The target was TsaE, a tRNA threonylcarbamoyladenosine biosynthesis protein from the Parcubacteria group.

Target sequence: MKKVSKNKTETSKIAKIFIDRHLKQIKNRKEAVVVGLLGDLGVGKTTFTQAVAKHLGVSNRVSSPTFVVIKKYPIKFKGYKFFFHIDAYRLKNEKEILVLGWNEIITQPEHIIFIEWPENVKKVIPKSSKLIHISHIENKHRGFEFK

Starting binder, a 94-residue miniprotein: SYKKELKKETKGLSSKERRKKLAKATKEAYKKYEKYSKTDPEKRKKYLLLYYQAAQLYILDDSSSSSSSSSSGAPVVIHLPPGGSSLFQEALSQ

The predicted pose of the binder on its target:
Amino acid sequence: MKKVSKNKTETSKIAKIFIDRHLKQIKNRKEAVVVGLLGDLGVGKTTFTQAVAKHLGVSNRVSSPTFVVIKKYPIKFKGYKFFFHIDAYRLKNEKEILVLGWNEIITQPEHIIFIEWPENVKKVIPKSSKLIHISHIENKHRGFEFK
Amino acid sequence: SYKKELKKETKGLSSKERRKKLAKATKEAYKKYEKYSKTDPEKRKKYLLLYYQAAQLYILDDSSSSSSSSSSGAPVVIHLPPGGSSLFQEALSQ
Repeated sequence: MKKVSKNKTETSKIAKIFIDRHLKQIKNRKEAVVVGLLGDLGVGKTTFTQAVAKHLGVSNRVSSPTFVVIKKYPIKFKGYKFFFHIDAYRLKNEKEILVLGWNEIITQPEHIIFIEWPENVKKVIPKSSKLIHISHIENKHRGFEFK
Repeated sequence: SYKKELKKETKGLSSKERRKKLAKATKEAYKKYEKYSKTDPEKRKKYLLLYYQAAQLYILDDSSSSSSSSSSGAPVVIHLPPGGSSLFQEALSQ
């Protein structure tokens, strides 16, 4: 499925559609929802993640210094308890996310996890993960491909 | 180990107090790691290991999920210390 966004308002609408379609009530699932964000530096991965976070009820954003890799936010959304925003841009291999408790994070069905640059830790990304590829297109528009 | 002691010290606290103490322990260990990173290899290693042990407890803490507070818990924020993950991984292997 492909979507085009012309501005932040359209990106927010795409984020809401994604949430409604893919973030269903927890049932008997035994693992977290993991969403990987692909695309070039500066293409809008963080902007999309922030739009999702807003729709999930994240009300407080901390401006973080360099080297922040994980942000964990409490949420109350359809039985989910925590939203994780992970930026793997600076990670060199899977060991660097494993030492932070990745395996424990992904085994909790109450977790929603958005990870930028999942290719840097590819071997530990669950096969069930949703992948969103964001690309530049003409006129500063953005293409969203949901795989 | 430090992780075991920190977990024990925080077990009986309220969710808010536990989160605050874990955040403080994580932040202080990172500051000490930065302080000694170029000047004292033994303290660098020590505080790097303490940092990752506290960070694991902090990121895995479930305290805000049990709260009726609907809103504004500060996010848990975890920094990646330069060059440190291999030492921590080795120390954590059982």

The binder's strand, residues 76 to 80, paired backbone to backbone with target Phe67, Val69, Ile70 and Lys72. Its third and fifth helices rested on the target helix bearing Glu96, Val99 and Leu100. All structures and binding effects here were computed predictions, not measurements.

Below, changed residues belong to the binder and the residues they contact to the target.

## Variant 1: positions 71, 72 and 80

Alanine and methionine replaced Ser71 and Ser72, loop residues that grazed Ser59. Glutamine replaced strand residue Leu80, which packed against Val69, Arg90 and Leu91. Applied to the starting design, these changes disfavored predicted binding. Met72 reached Pro74, but Gln80 lost Arg90 and Leu91, perhaps because a polar amide suited this largely nonpolar spot poorly.

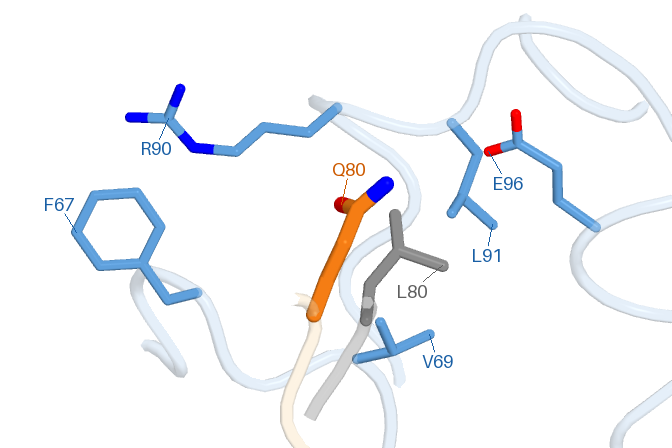
Glutamine in place of Leu80 near target Val69, Arg90 and Leu91, with the old side chain gray, the new orange and target residues blue. Each close-up shows one of several predicted models, with close polar atoms joined by dashes; the description keeps to bonds found in a majority of the models.

## Variant 2: positions 56, 58 and 80

Arginine replaced Gln56, which hydrogen-bonded to the Val99 backbone from the third helix. Glutamate replaced Tyr58, which brushed Lys72, and isoleucine replaced Leu80. Modelled with the target, this variant was seemingly a stronger binder and became the current lead.

Arg56 bonded to the Leu98 and Val99 backbones and formed a salt bridge with Glu104. Glu58 made a backbone hydrogen bond to Lys72. Ile80 lost its Phe67 bond but packed against Val69, Leu91 and Leu100. Arginine's reach and charge plausibly helped, though no change was isolated.

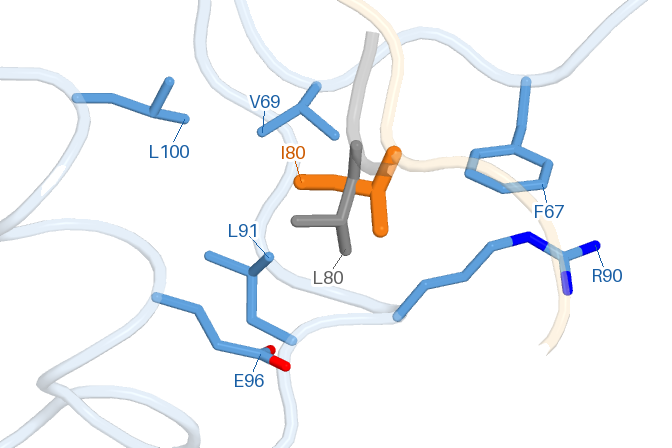
Isoleucine in place of Leu80, among target Val69, Leu91 and Leu100.

## Variant 3: positions 48 and 70

Isoleucine replaced helical Leu48 and glycine replaced loop residue Ser70, neither of which had steady target contact. The result was a predicted gain, and both changes were carried forward. Gly70 only grazed Gly57 and Lys76, while binder Ile59 shifted from target Ile70 to Leu100. These contacts did not explain the gain.

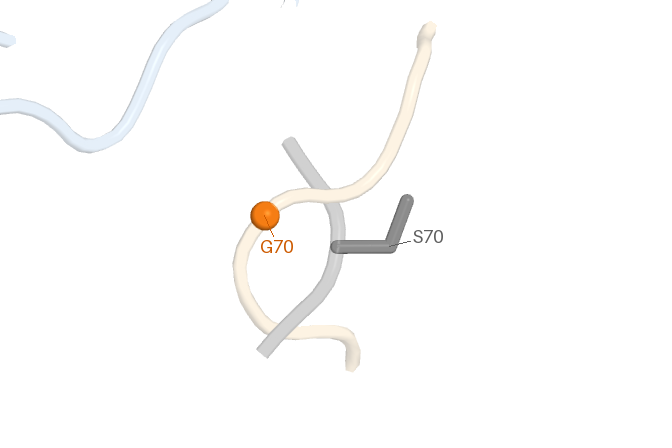
Glycine in place of Ser70, with no target residue close enough to draw.

## Variant 4: positions 52 and 78

This variant had phenylalanine in place of Tyr52, which packed against Val99 and Leu100, and methionine in place of Ile78, which paired with Val69 and Ile70. Modelled binding was reduced. Met78 preserved the pairing, but Phe52 had no steady contact, suggesting that tyrosine's hydroxyl might help seat the ring.

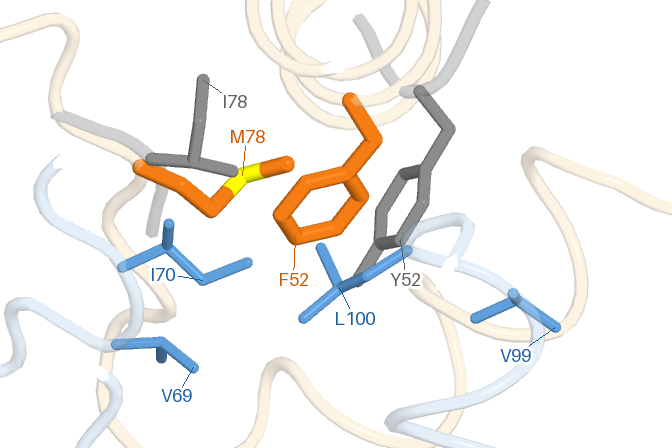
Methionine at 78 and phenylalanine at 52, with target Val69, Ile70, Val99 and Leu100.

## Variant 5: positions 77 and 78

Proline replaced Val77, which lay against Val68, and arginine replaced its strand neighbor Ile78. The pair strongly disfavored predicted binding. The binder shifted, losing the backbone bonds from position 78 to Val69 and Ile70 and from its Val76 to Lys72. Proline probably distorted the strand, and arginine may have fitted poorly beside nonpolar Leu100.

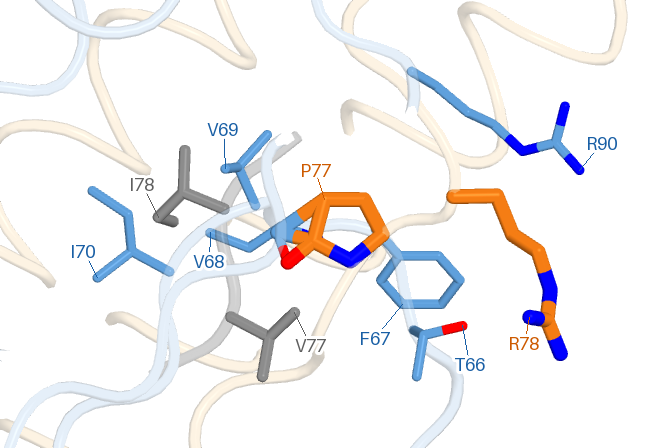
Arginine at 78 and proline at 77 near target Val68, Val69 and Arg90, with the old binder overlaid on the new pose.

## Variant 6: positions 56, 74 and 78

Tryptophan replaced Arg56, the partner of Glu104. Leucine replaced both Ala74, a loop residue skimming Pro74, and Ile78 in the paired strand. The modelled variant was seemingly a much weaker binder. Leu78 kept the pairing, but Trp56 made only glancing contacts and binder Tyr52 left Val99 and Leu100. Losing the salt bridge was a likely contributor.

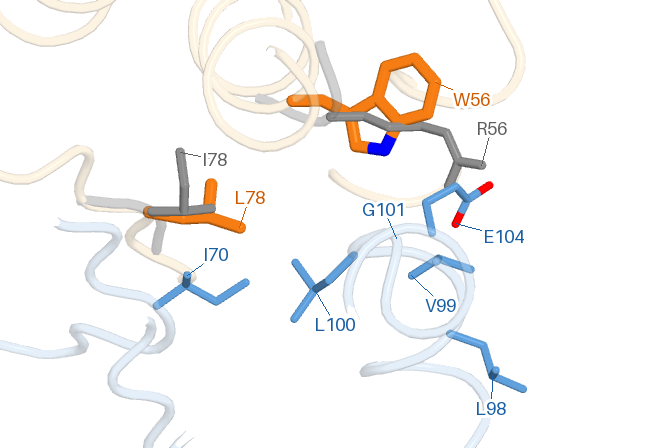
Leucine at 78 and tryptophan at 56, with target Ile70, Val99, Leu100 and Glu104.

## Variant 7: positions 52, 60 and 61

Asparagine replaced Tyr52, removing the ring that lay on Val99 and Leu100. Methionine replaced Leu60, which rested on Glu104, and glutamate replaced Asp61, which made a backbone hydrogen bond to Lys72. The result was a large predicted loss. The complex could not be modelled reliably, so the cause remained unclear.

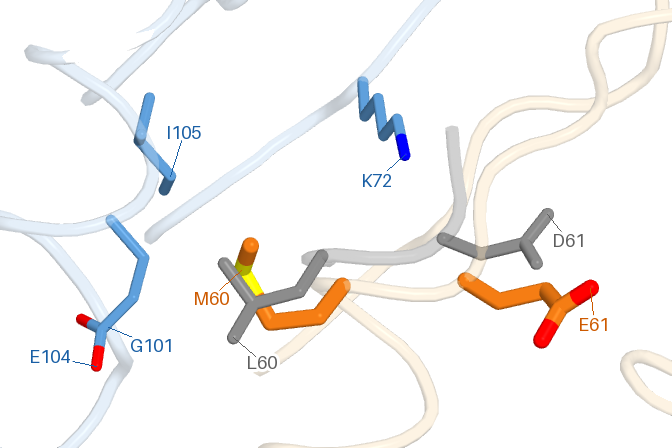
Methionine at 60 and glutamate at 61, with target Lys72, Glu104 and Ile105.

## Variant 8: positions 75 and 89

Aspartate replaced Pro75, which packed against Tyr73 just before the strand, and serine replaced helical Gln89, which brushed Val99. Binding was presumably maintained, and the current lead stood. Asp75 met Pro74 and bonded backbone to backbone with Lys72, using an amide hydrogen that proline lacks. This may have offset the lost packing.

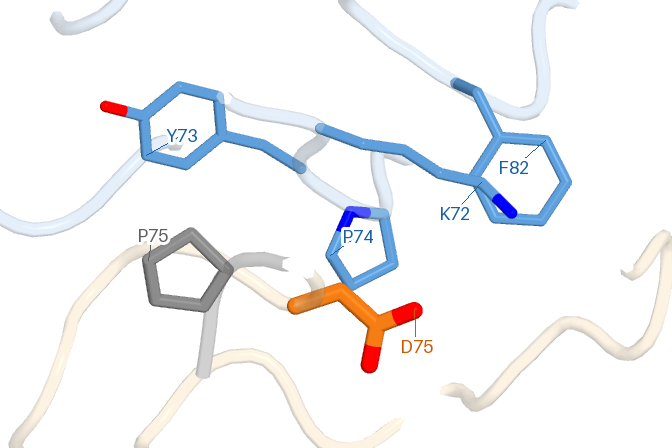
Aspartate in place of Pro75, beside target Lys72, Tyr73 and Pro74.

## Variant 9: positions 60 and 75

Tyrosine replaced Leu60, against Glu104, and leucine replaced Pro75, against Tyr73. Together they strongly disfavored predicted binding. Tyr60 hydrogen-bonded to Glu104 and Leu75 paired with Lys72, yet the binder shifted. Since aspartate had been tolerated at 75, the extra bulk of either new side chain was a likelier cause than losing proline.

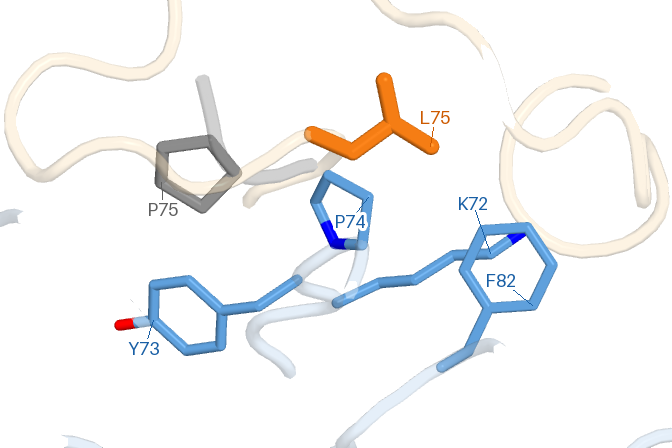
Leucine in place of Pro75, beside target Lys72, Tyr73 and Pro74.

## Variant 10: positions 64 and 74

Arginine replaced Ser64, which touched Phe82 from the fourth helix, and leucine replaced Ala74, near Pro74. In the model, this variant seemed no different as a binder and was not kept. Arg64 added packing against Lys81, and Leu74 merely grazed Asn60. Both positions appeared peripheral, making Leu74 an unlikely culprit in variant 6.

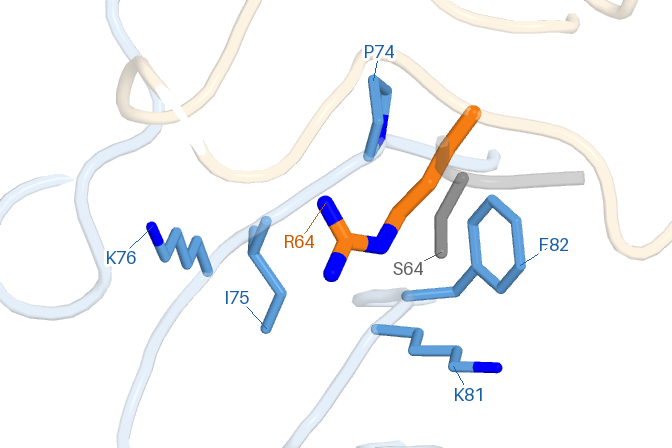
Arginine in place of Ser64, near target Lys81 and Phe82.

## Variant 11: positions 44 and 79

Alanine replaced both Arg44, a helical residue without steady target contact, and strand residue His79, which lay against Pro65. The result was a predicted gain, making this the current lead. Ala79 packed against Val68 and binder Tyr52 gained a hydrogen bond to Glu96, although binder Glu58 and Ile80 lost contacts. The smaller side chain may have let the strand settle, but Ala44 could also have contributed.

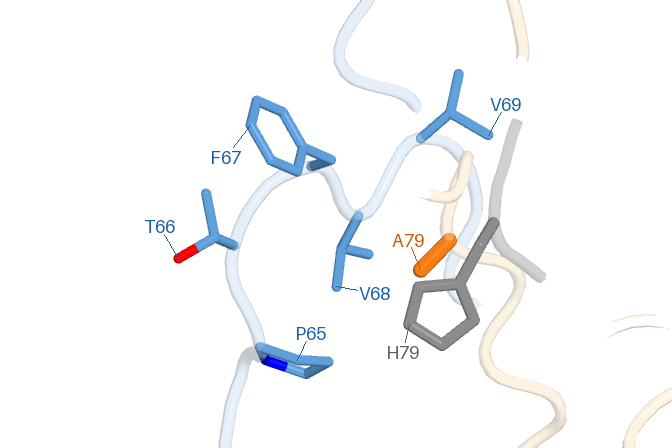
Alanine in place of His79, beside target Pro65 and Val68.

## Variant 12: positions 65 and 73

Glycine replaced helical Ser65, which lacked steady contact, and asparagine replaced Gly73, a loop residue skimming Asn60 and Pro74. Predicted binding was maintained, and neither change was kept. Both new residues only brushed the target, probably too lightly to matter.

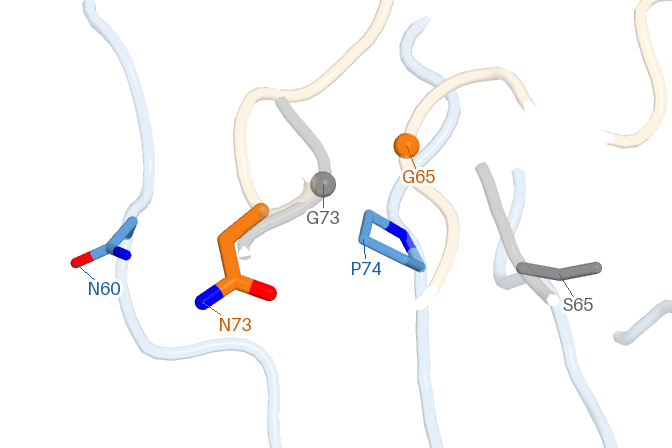
Glycine at 65 and asparagine at 73 near target Asn60 and Pro74, with the old binder overlaid on the new pose.

## Variant 13: positions 71, 73 and 86

Glycine replaced Ser71 and asparagine replaced Gly73, both grazing Asn60. Glutamate replaced Ser86, which brushed Lys92 from the fifth helix. The set was binding-neutral in the prediction and was not adopted. The loop stayed loosely engaged, while Glu86 formed a salt bridge with Lys92.

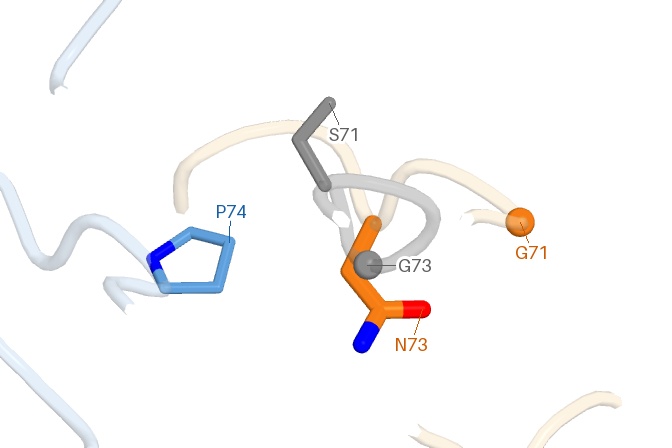
Glycine at 71 and asparagine at 73 near target Pro74, with the old binder overlaid on the new pose.

## Variant 14: positions 64 and 86

Alanine replaced Ser64, now just grazing Phe82, and glutamate again replaced Ser86, near Lys92. The modelled variant seemed no different as a binder, so the current lead stood. Ala64 stayed marginal, and the Lys92 salt bridge returned.

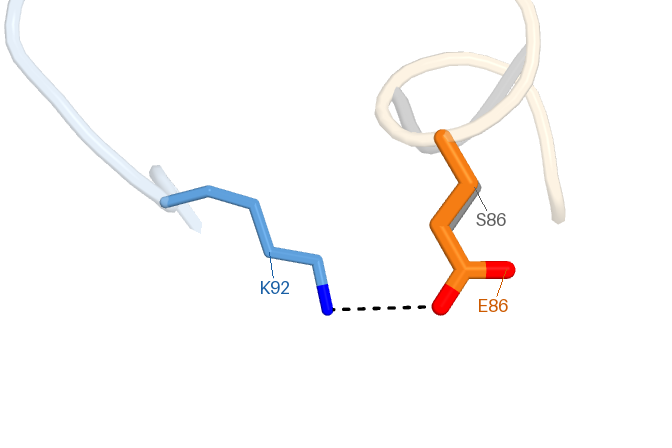
Glutamate in place of Ser86, beside target Lys92.

## Variant 15: positions 86 and 93

Glutamate in place of Ser86, beside Lys92, came with alanine in place of Ser93, which had no steady contact. The result was predicted parity with the current lead. Ala93 stayed clear of the target and the salt bridge formed again, perhaps too exposed to water to add much.

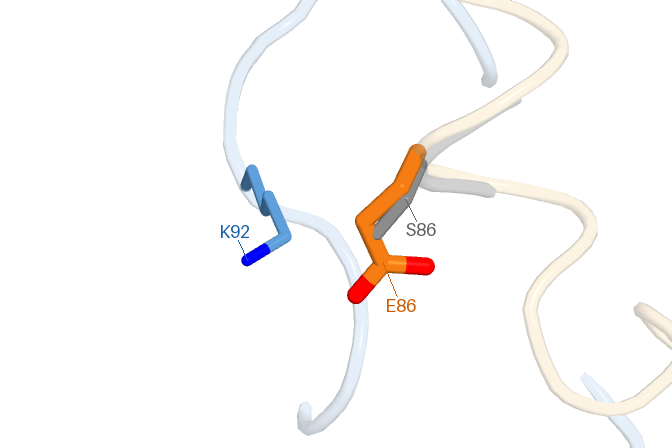
Glutamate at position 86, with target Lys92.

## What the predictions favored

The best design was variant 11, carrying Ala44, Ile48, Arg56, Glu58, Gly70, Ala79 and Ile80. It was predicted to bind far better than the start, with a confidently modelled interface.

Final sequence: SYKKELKKETKGLSSKERRKKLAKATKEAYKKYEKYSKTDPEKAKKYILLYYQAARLEILDDSSSSSSSGSSGAPVVIAIPPGGSSLFQEALSQ

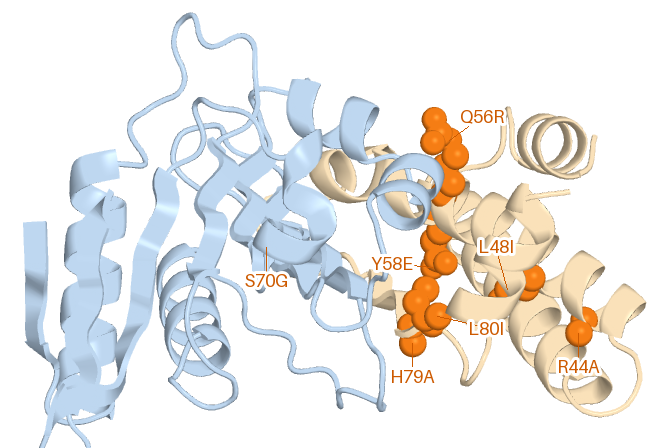
The final complex, with the target pale blue, the binder pale orange and side chains that differ from the start as orange spheres.

The predictions favored an intact binder strand paired with target residues 67 to 72, with branched nonpolar side chains at 76, 77, 78 and 80 and a small one at 79. Against the target helix, they favored binder Tyr52 on Glu96, Val99 and Leu100, and Arg56 joining the backbone of Leu98 and Val99 to Glu104. Binder Ile59, Leu60 and Phe88 supplied the surrounding nonpolar packing.

Changes in the binder's serine-rich stretch and an added bridge to target Lys92 offered no consistent predicted benefit. The changes to avoid, each seen only in combination, were proline, arginine or glutamine within the strand, replacing Tyr52 or Arg56, and a bulkier residue at position 60.